A protein surface that mixes greasy side chains with charges and backbone amides poses a chemical problem: a partner must bury the nonpolar groups without stranding the polar ones. Here the surface belonged to adenine deaminase from Gammaproteobacteria, possibly one domain of it, and the binder was a nanobody. All structures and binding effects came from computation, not measurement.

Target sequence: MNNSINHKFHHISRAEYQELLAVSRGDAVADYIIDNVSILDLINGGEISGPIVIKGRYIAGVGAEYADAPALQRIDARGATAVPGVY

Starting nanobody: QVQLAESGGGLVQPGGSLRLSCSASGGDSDILLMGWYRQAPGKQRELVASIFDGVLIITNYADSVKGRFTISRDNVEKRVYLEMNNLKPEDTAVYYCNARVKGVQYWGQGTQVTVSS

Modelled complex:
């Protein structure tokens, strides 16, 4: 069955979800952690500030509790504002 | 193994513009973090601009180039660009494309930019 548009926007595999949760809990290594960054919240207004924890194509967490979390790479965004990407 | 190739350098007068291009090939992972560094004679290599382009888009610029240079990326062709406007003699350097994949840095061969009357 190939309903690719709906599958692409609405599916996360169980393995992806389990890995995302493990990273969010601090039990696994993130792909990236972005420090000194804010996300502009276009829906609710205001900003949500980092660190931002990224695993694959998902955000696993945001907040100061991730300051010492493990990641394959940490990036200092130097106060930049992040916008949603297309990935 | 990721390979990077720069192009677009050259000689330009002060106030002029250049567009650098870097293509990435090889490797078996998405390349989300790319950037441009430069090195003038007798100086250390310094970051010029970087772009993280994944679930979020984050760009950074050295203070000396903000408002004059723009980094961008072509998602389809694994290319990163540096549009350089209002060039000054102090921008003269070899410009290097950089990619970081899973903690490993990859560098291109460099392209010379010379800003001189």
């Amino acid at each position: 069955m190939n309903n690719s548009i709906n599958h692409k926007f609405h599916h996360i595999s169980r393995a992806e979800y389990q890995e995302l949760l493990a990273v969010s809990r601090g039990d696994a290594v993130a792909d990236y952690i972005i420090d000194n960054v804010s996300i502009l919240d276009l829906i609710n207004g205001g900003e949500i500030s980092g660190p931002i924890v990224i695993k694959g194509r998902y955000i696993a967490g945001v907040g100061a509790e991730y300051a010492d979390a493990p990641a394959l790479q940490r990036i200092d965004a130097r106060g930049a504002t992040a916008v949603p990407g297309v990935y | 193994q990721v390979q990077l190739a720069e192009s677009g350098g050259g000689l330009v007068q002060p106030g002029g513009s250049l567009r650098l291009s870097c293509s990435a090939s090889g490797g078996d992972s998405d390349i989300l973090l790319m950037g441009w560094y430069r090195q003038a004679p007798g100086k250390q290599r310094e970051l010029v601009a970087s772009i993280f382009d994944g679930v979020l888009i984050i760009t950074n610029y050295a203070d000396s180039v903000k408002g004059r240079f723009t980094i961008s990326r072509d998602n389809v062709e694994k290319r990163v660009y540096l549009e350089m406007n209002n060039l000054k003699p102090e921008d003269t350097a070899v410009y290097y494309c950089n990619a970081r994949v899973k903690g490993v840095q990859y560098w291109g061969q460099g392209t010379q930019v010379t800003v001189s009357s």

Numbering ran sequentially along each chain, not by an antibody scheme. Every swap was made in the binder, and each mutant was built on and compared with the running best.

The starting design could not be placed reliably on the target, so its residues had no assignable partners. The first mutant, p.Leu32Asn+p.Leu33Asp+p.Val55Phe, made two CDR1 leucines polar and put a ring in CDR2. Predicted binding went down. No dependable pose emerged to explain why.

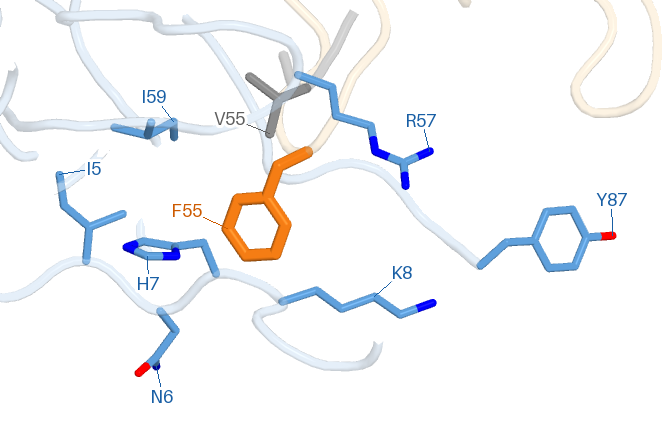
The p.Val55Phe swap near target Arg57, Ile59 and Tyr87, with the old side chain gray, the new one orange and target residues blue. Here and below, any dashes link polar atoms that lie close in one sampled model; the text goes by what most predictions agree on, which may be fewer bonds.

Next, p.Leu32Gly+p.Asp53Phe removed a CDR1 side chain and a CDR2 charge, neither with known contacts. Modeling suggested that the binder lost affinity. Its placement stayed uncertain.

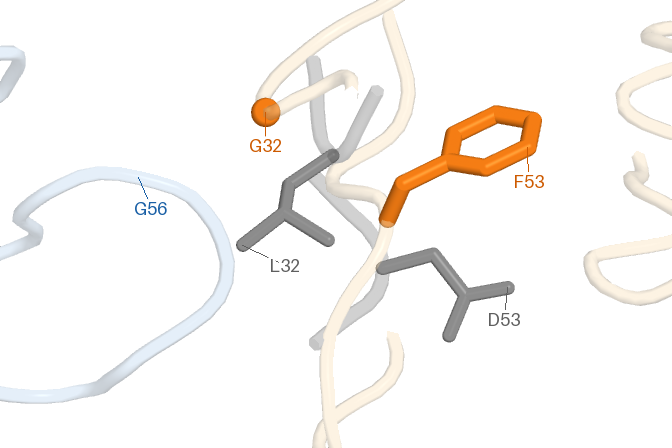
The p.Leu32Gly+p.Asp53Phe swaps with target Gly56, the old binder overlaid on the new pose.

The pair p.Asp30Glu+p.Ile57Val lengthened a CDR1 acid and shortened a CDR2 hydrophobe. It probably left the binder holding about as tightly. These conservative swaps settled no pose, and the start remained the running best.

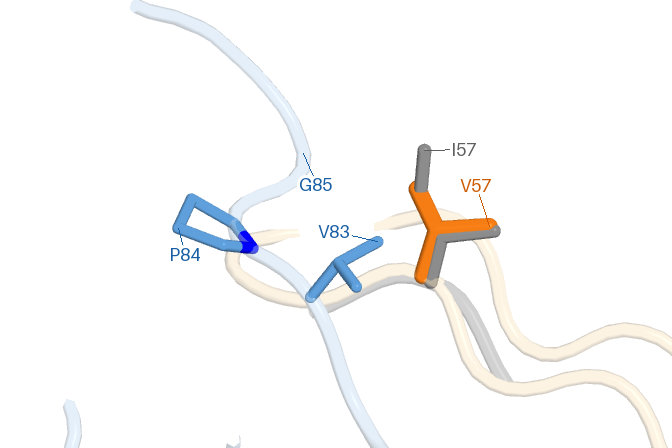
The p.Ile57Val swap beside target Val83, Pro84 and Gly85.

With p.Leu32Trp+p.Gly54Glu+p.Ile58Leu, again at positions without established partners, computed binding stayed put. Contacts did appear: binder Leu58 rested against target Ile34, Ala77 and Ala82, while the tryptophan and glutamate only grazed the surface. The nonpolar match brought no net gain, and the swaps were dropped.

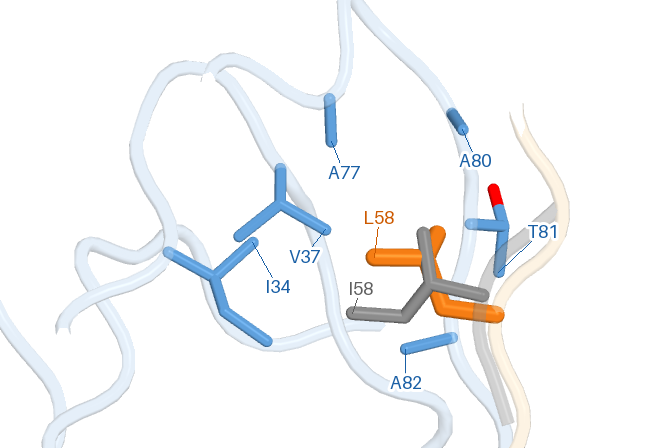
The p.Ile58Leu swap among target Ile34, Val37, Ala77 and Ala82.

The mutant p.Gly54Trp+p.Ile58Tyr+p.Gly103Asn enlarged two CDR2 residues and a CDR3 glycine of the unplaced start. Modeled affinity fell. Without a credible pose, the cause stayed open.

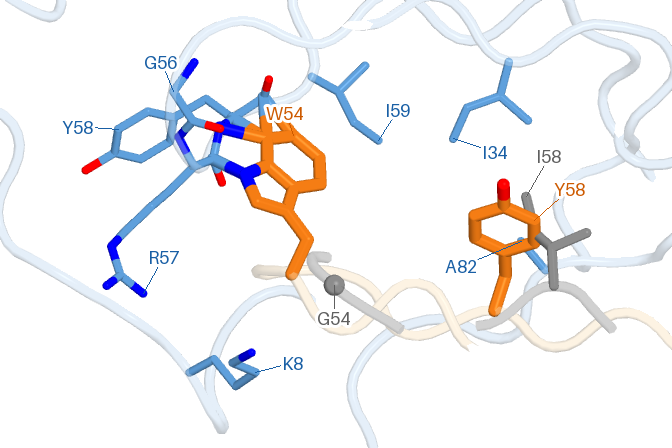
The p.Ile58Tyr and p.Gly54Trp swaps near target Ile34, Arg57, Tyr58 and Ala82.

In p.Asp30Tyr+p.Leu32Ile+p.Gly54Arg, the same unplaced loops lost an acid and gained a base. The binder probably held less tightly, and offered no trustworthy contacts to interpret.

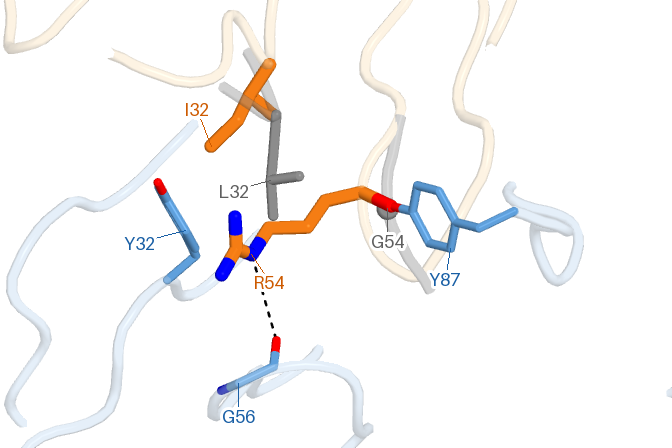
The p.Gly54Arg and p.Leu32Ile swaps with target Tyr32, Gly56 and Tyr87.

The swaps p.Asp30Tyr+p.Asp53Ser removed two acids with no known partners. Predicted binding declined, and the arrangement remained unresolved.

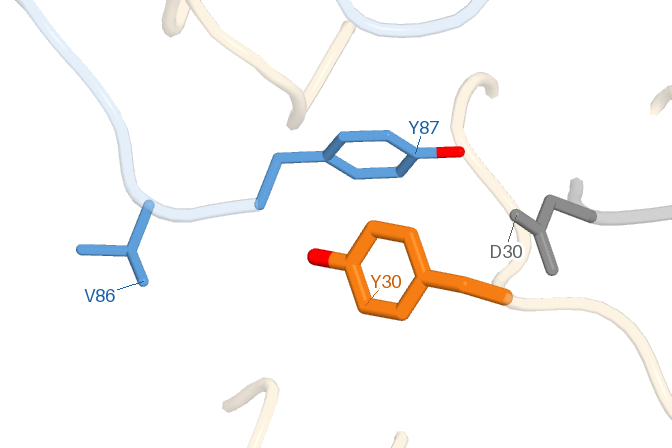
The p.Asp30Tyr swap near target Val86 and Tyr87.

Then p.Leu32Ile+p.Leu56Thr replaced unassigned leucines in CDR1 and CDR2 with beta-branched residues. Modeling suggested a loss of affinity. Again no firm pose supplied a reason.

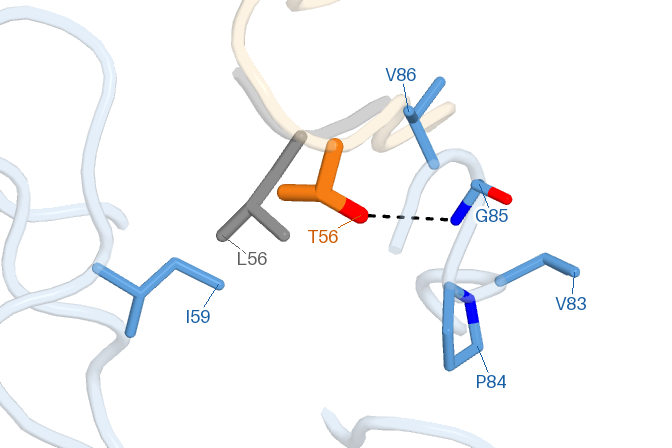
The p.Leu56Thr swap near target Ile59, Val83 and Pro84, the old binder overlaid on the new pose.

The pair p.Asp53Ser+p.Arg100Phe neutralized a charge each in CDR2 and CDR3, neither yet located on the target. The binder probably held about as tightly as before. Its Phe100 leaned on target Gln73 and its Ser53 found no lasting partner; neither was retained.

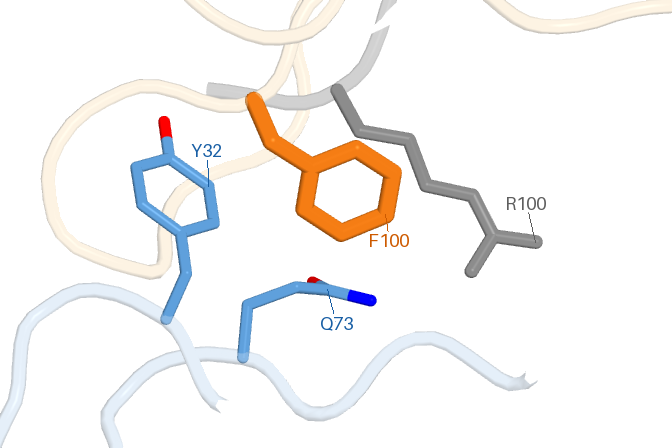
The p.Arg100Phe swap beside target Tyr32 and Gln73.

With p.Leu33His+p.Val55Gln, two hydrophobes lacking defined contacts became polar. Predicted binding went up, and this mutant became the running best. Binder His33 hydrogen-bonded to target Gln73 and lay against Ile75. Binder Gln55 packed against target Tyr58, Ile59 and Tyr87 and hydrogen-bonded to the Ile59 backbone, while its main chain paired with that of target Gly85. Directional bonds plausibly fixed one orientation, though neither swap was tested alone.

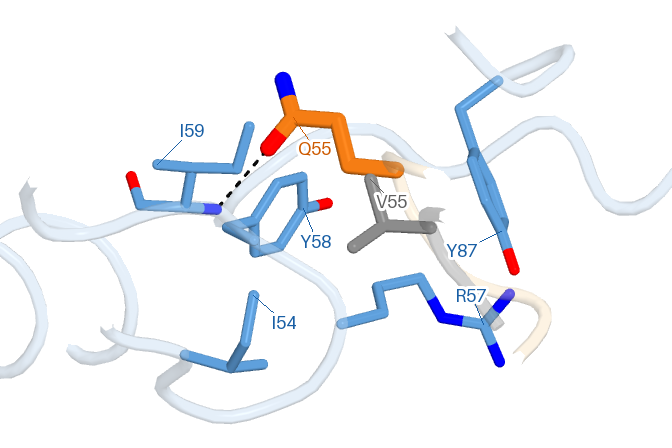
The p.Val55Gln swap among target Tyr58, Ile59 and Tyr87.

The mutant p.Asp30Ser+p.Ile57Val+p.Gly103Asp altered three contacts. Binder Asp30 had formed a salt bridge with target Arg57, binder Ile57 had paired backbones with target Val83 and covered Gly85, and binder Gly103 had bonded through its backbone to target Gln73. Modeling suggested that affinity dropped. The serine lost the bridge, the valine kept only the backbone bond, and the aspartate met target Leu72 instead of Gln73. Forfeiting a charge pair while setting an acid against a hydrophobe may have contributed.

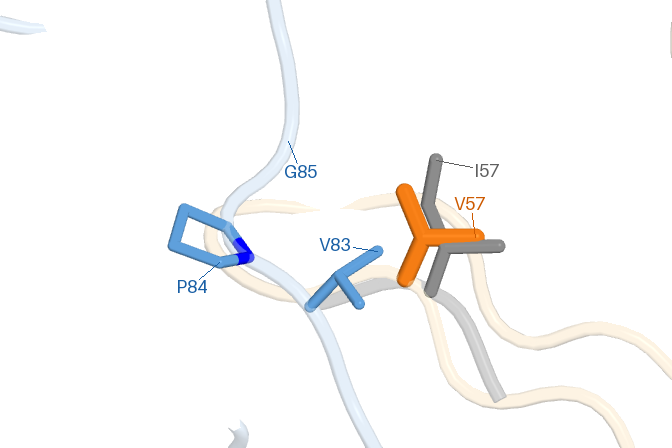
The p.Ile57Val swap against target Val83, Pro84 and Gly85.

In p.Phe52Tyr+p.Val101Glu, the old CDR2 ring had packed against target Tyr32, Ile34, Ile54 and Ile75, and the CDR3 valine had brushed target Tyr32 and Gln73. The binder probably held less tightly. Its Tyr52 hydrogen-bonded to the backbone of target Gly56 and Arg57 but kept only Ile54 as a packing partner, its Glu101 scarcely reached the target, and its His33 lost the bond to Gln73. The new bonds apparently did not repay the losses.

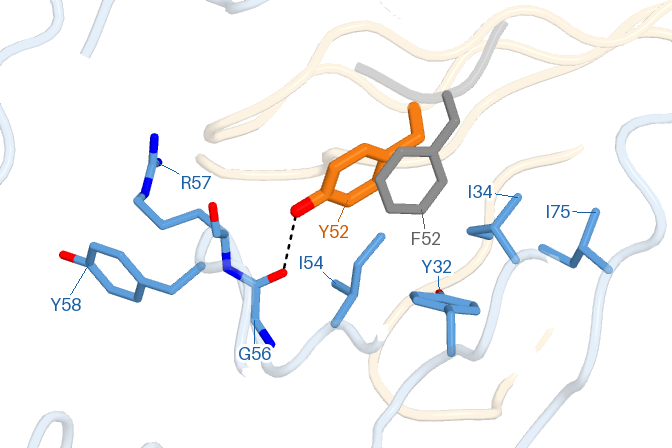
The p.Phe52Tyr swap among target Tyr32, Ile54, Gly56 and Arg57.

The CDR3 swaps p.Arg100Val+p.Gly103Phe replaced an arginine that skimmed target Tyr32 and Gln73 and the glycine bonded to Gln73. Predicted binding fell steeply, and no reliable pose survived. Every mutant replacing binder Gly103 had scored below its parent, hinting that the loop needed glycine's small size or flexibility, although other swaps always came along.

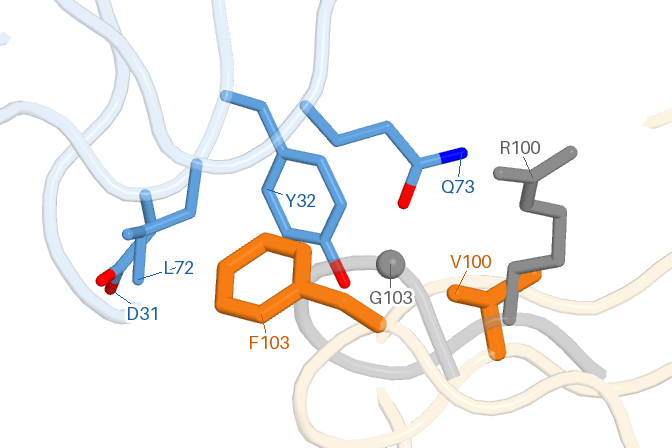
The p.Gly103Phe and p.Arg100Val swaps near target Asp31, Tyr32, Leu72 and Gln73.

Also in CDR3, p.Val101His+p.Val104Arg replaced one valine that brushed target Tyr32 and Gln73 and another with no stable contact. Modeling suggested that the binder gained affinity, and both swaps were carried forward. Each new residue bonded through its backbone to target Gln73. Binder Leu32, His33 and Arg100 gained contacts with target Tyr32, though His33 gave up its Gln73 bond. Since the new bonds used main-chain atoms, the benefit may have come from reseating the loop.

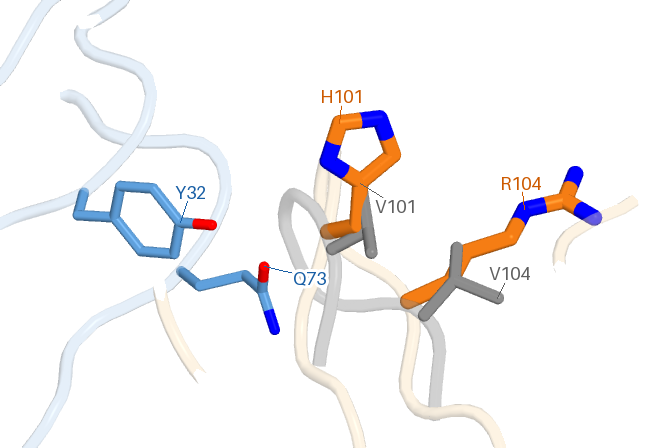
The p.Val101His+p.Val104Arg swaps near target Tyr32 and Gln73.

The mutant p.Leu32Tyr+p.Phe52Tyr+p.Arg100Lys touched all three loops. The leucine had rested on target Tyr32 and Arg57, the phenylalanine on target Tyr32, Ile34 and Ile54, and the arginine's backbone had bonded to target Tyr32. The binder probably held more tightly, and this became the running best. Binder Tyr32 lay over target Gly56 and Arg57, hydrogen-bonding to the latter. Binder Tyr52 bonded to the backbone of both, this time keeping its packing on target Tyr32 as well as Ile54. Binder Lys100 kept the backbone bond and added packing on target Gln73 and Ile75. Tyrosine's ring and hydroxyl seemed suited to this mixed surface, but the earlier setback involving p.Phe52Tyr suggested that context mattered.

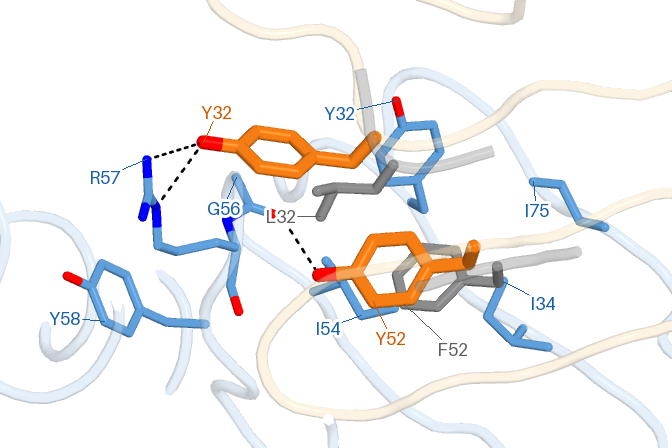
The p.Phe52Tyr and p.Leu32Tyr swaps around target Tyr32, Ile54, Gly56 and Arg57.

Next, p.Tyr32Arg+p.Arg104Val replaced the binder tyrosine lying on target Gly56 and Arg57 and the arginine whose backbone bonded to target Gln73. Computed binding went down sharply, and the pose became indeterminate. Valine 104 of the binder had supported a pose before, so repulsion between the new arginine and target Arg57 was a plausible, untested cause.

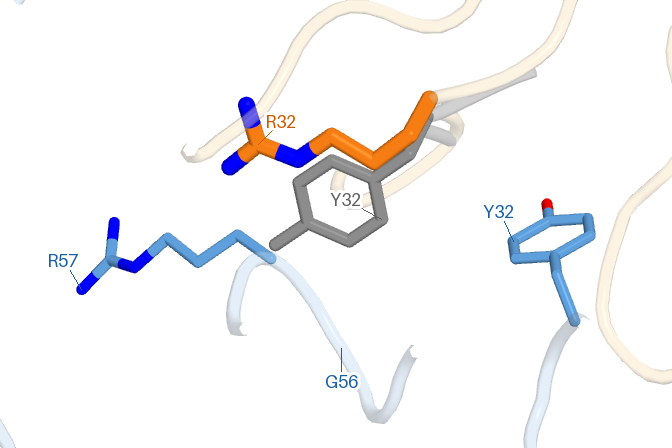
The p.Tyr32Arg swap near target Tyr32, Gly56 and Arg57.

The swaps p.Asp28Ser+p.His101Leu+p.Gln105Asn involved peripheral residues: the CDR1 aspartate had no steady partner, the histidine now only grazed target Tyr32 and Gln73, and the CDR3 glutamine grazed Gln73. Modeling suggested lower affinity. The replacements were equally peripheral, but binder Lys102 lost its salt bridge to target Asp31 and binder Gly103 its bond to target Gln73, pointing to an indirect shift of CDR3.

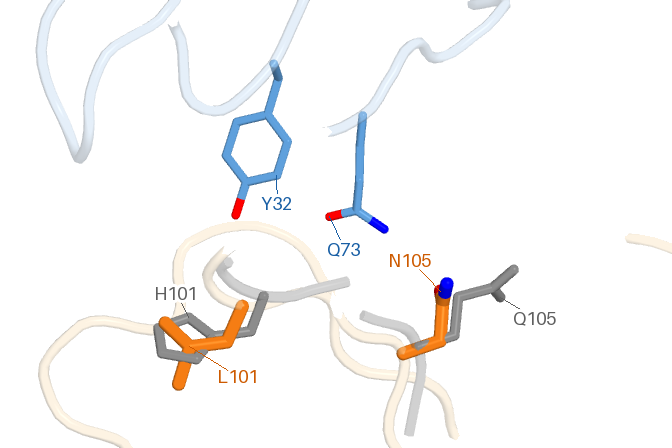
The p.His101Leu and p.Gln105Asn swaps near target Tyr32 and Gln73.

In p.Tyr52Trp+p.Leu56Phe, the old tyrosine had supplied packing and hydrogen bonds around target Ile54 to Arg57, and the leucine had nestled among target Ile39, Ile52, Ile59 and Ala82. The binder probably held far less tightly. No dependable pose remained; the larger rings may have overfilled their sites, and tryptophan lacked the bonding hydroxyl.

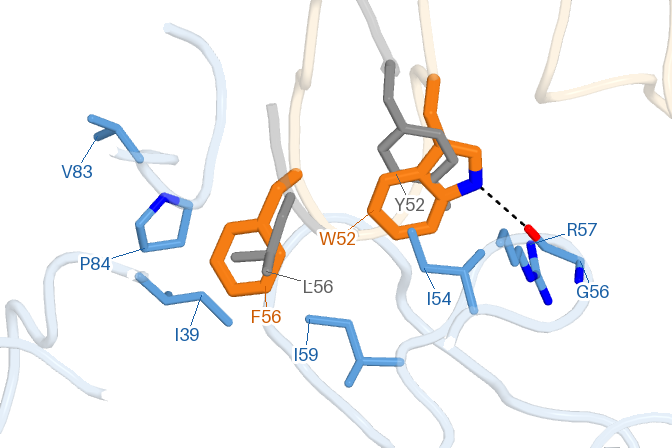
The p.Tyr52Trp+p.Leu56Phe swaps near target Ile39, Ile54, Arg57 and Ile59.

The overall best carried p.Leu32Tyr+p.Leu33His+p.Phe52Tyr+p.Val55Gln+p.Arg100Lys+p.Val101His+p.Val104Arg. It was predicted to bind far better than the start, with moderate confidence in its interface.

Final nanobody: QVQLAESGGGLVQPGGSLRLSCSASGGDSDIYHMGWYRQAPGKQRELVASIYDGQLIITNYADSVKGRFTISRDNVEKRVYLEMNNLKPEDTAVYYCNAKHKGRQYWGQGTQVTVSS

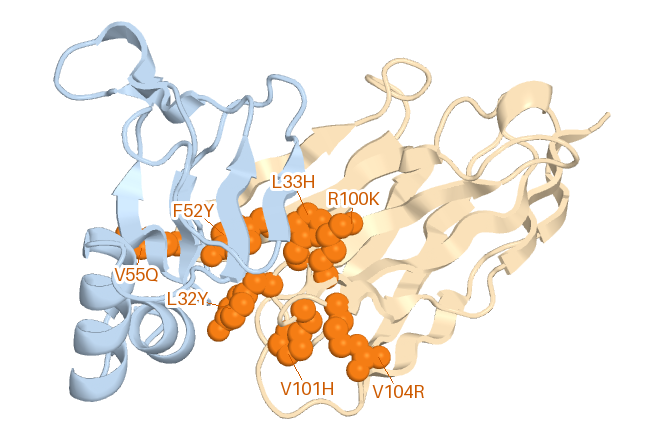
The final complex, with the target pale blue, the binder pale orange and side chains differing from the start as orange spheres.

The predictions favored aliphatic residues at binder positions 56 and 58, the first among target Ile39, Ile52 and Ile59, the second against Ile34 and Val37, with Ala82 shared. Binder Gln55 and Ile57 paired with the target's backbone. Around target Gly56 and Arg57, the preferred binder had an acid at 30 and tyrosines at 32 and 52, while its His33 covered target Tyr32 and Ile75. In CDR3, it had lysine at 100, a base at 102 facing target Asp31, and Gly103 and Arg104 offering their backbones to target Gln73. With the caveat that swaps always came in groups, the models argued against larger rings at binder positions 52 and 56, a positive charge at 32, loss of the acid at 30, and replacement of the glycine at 103.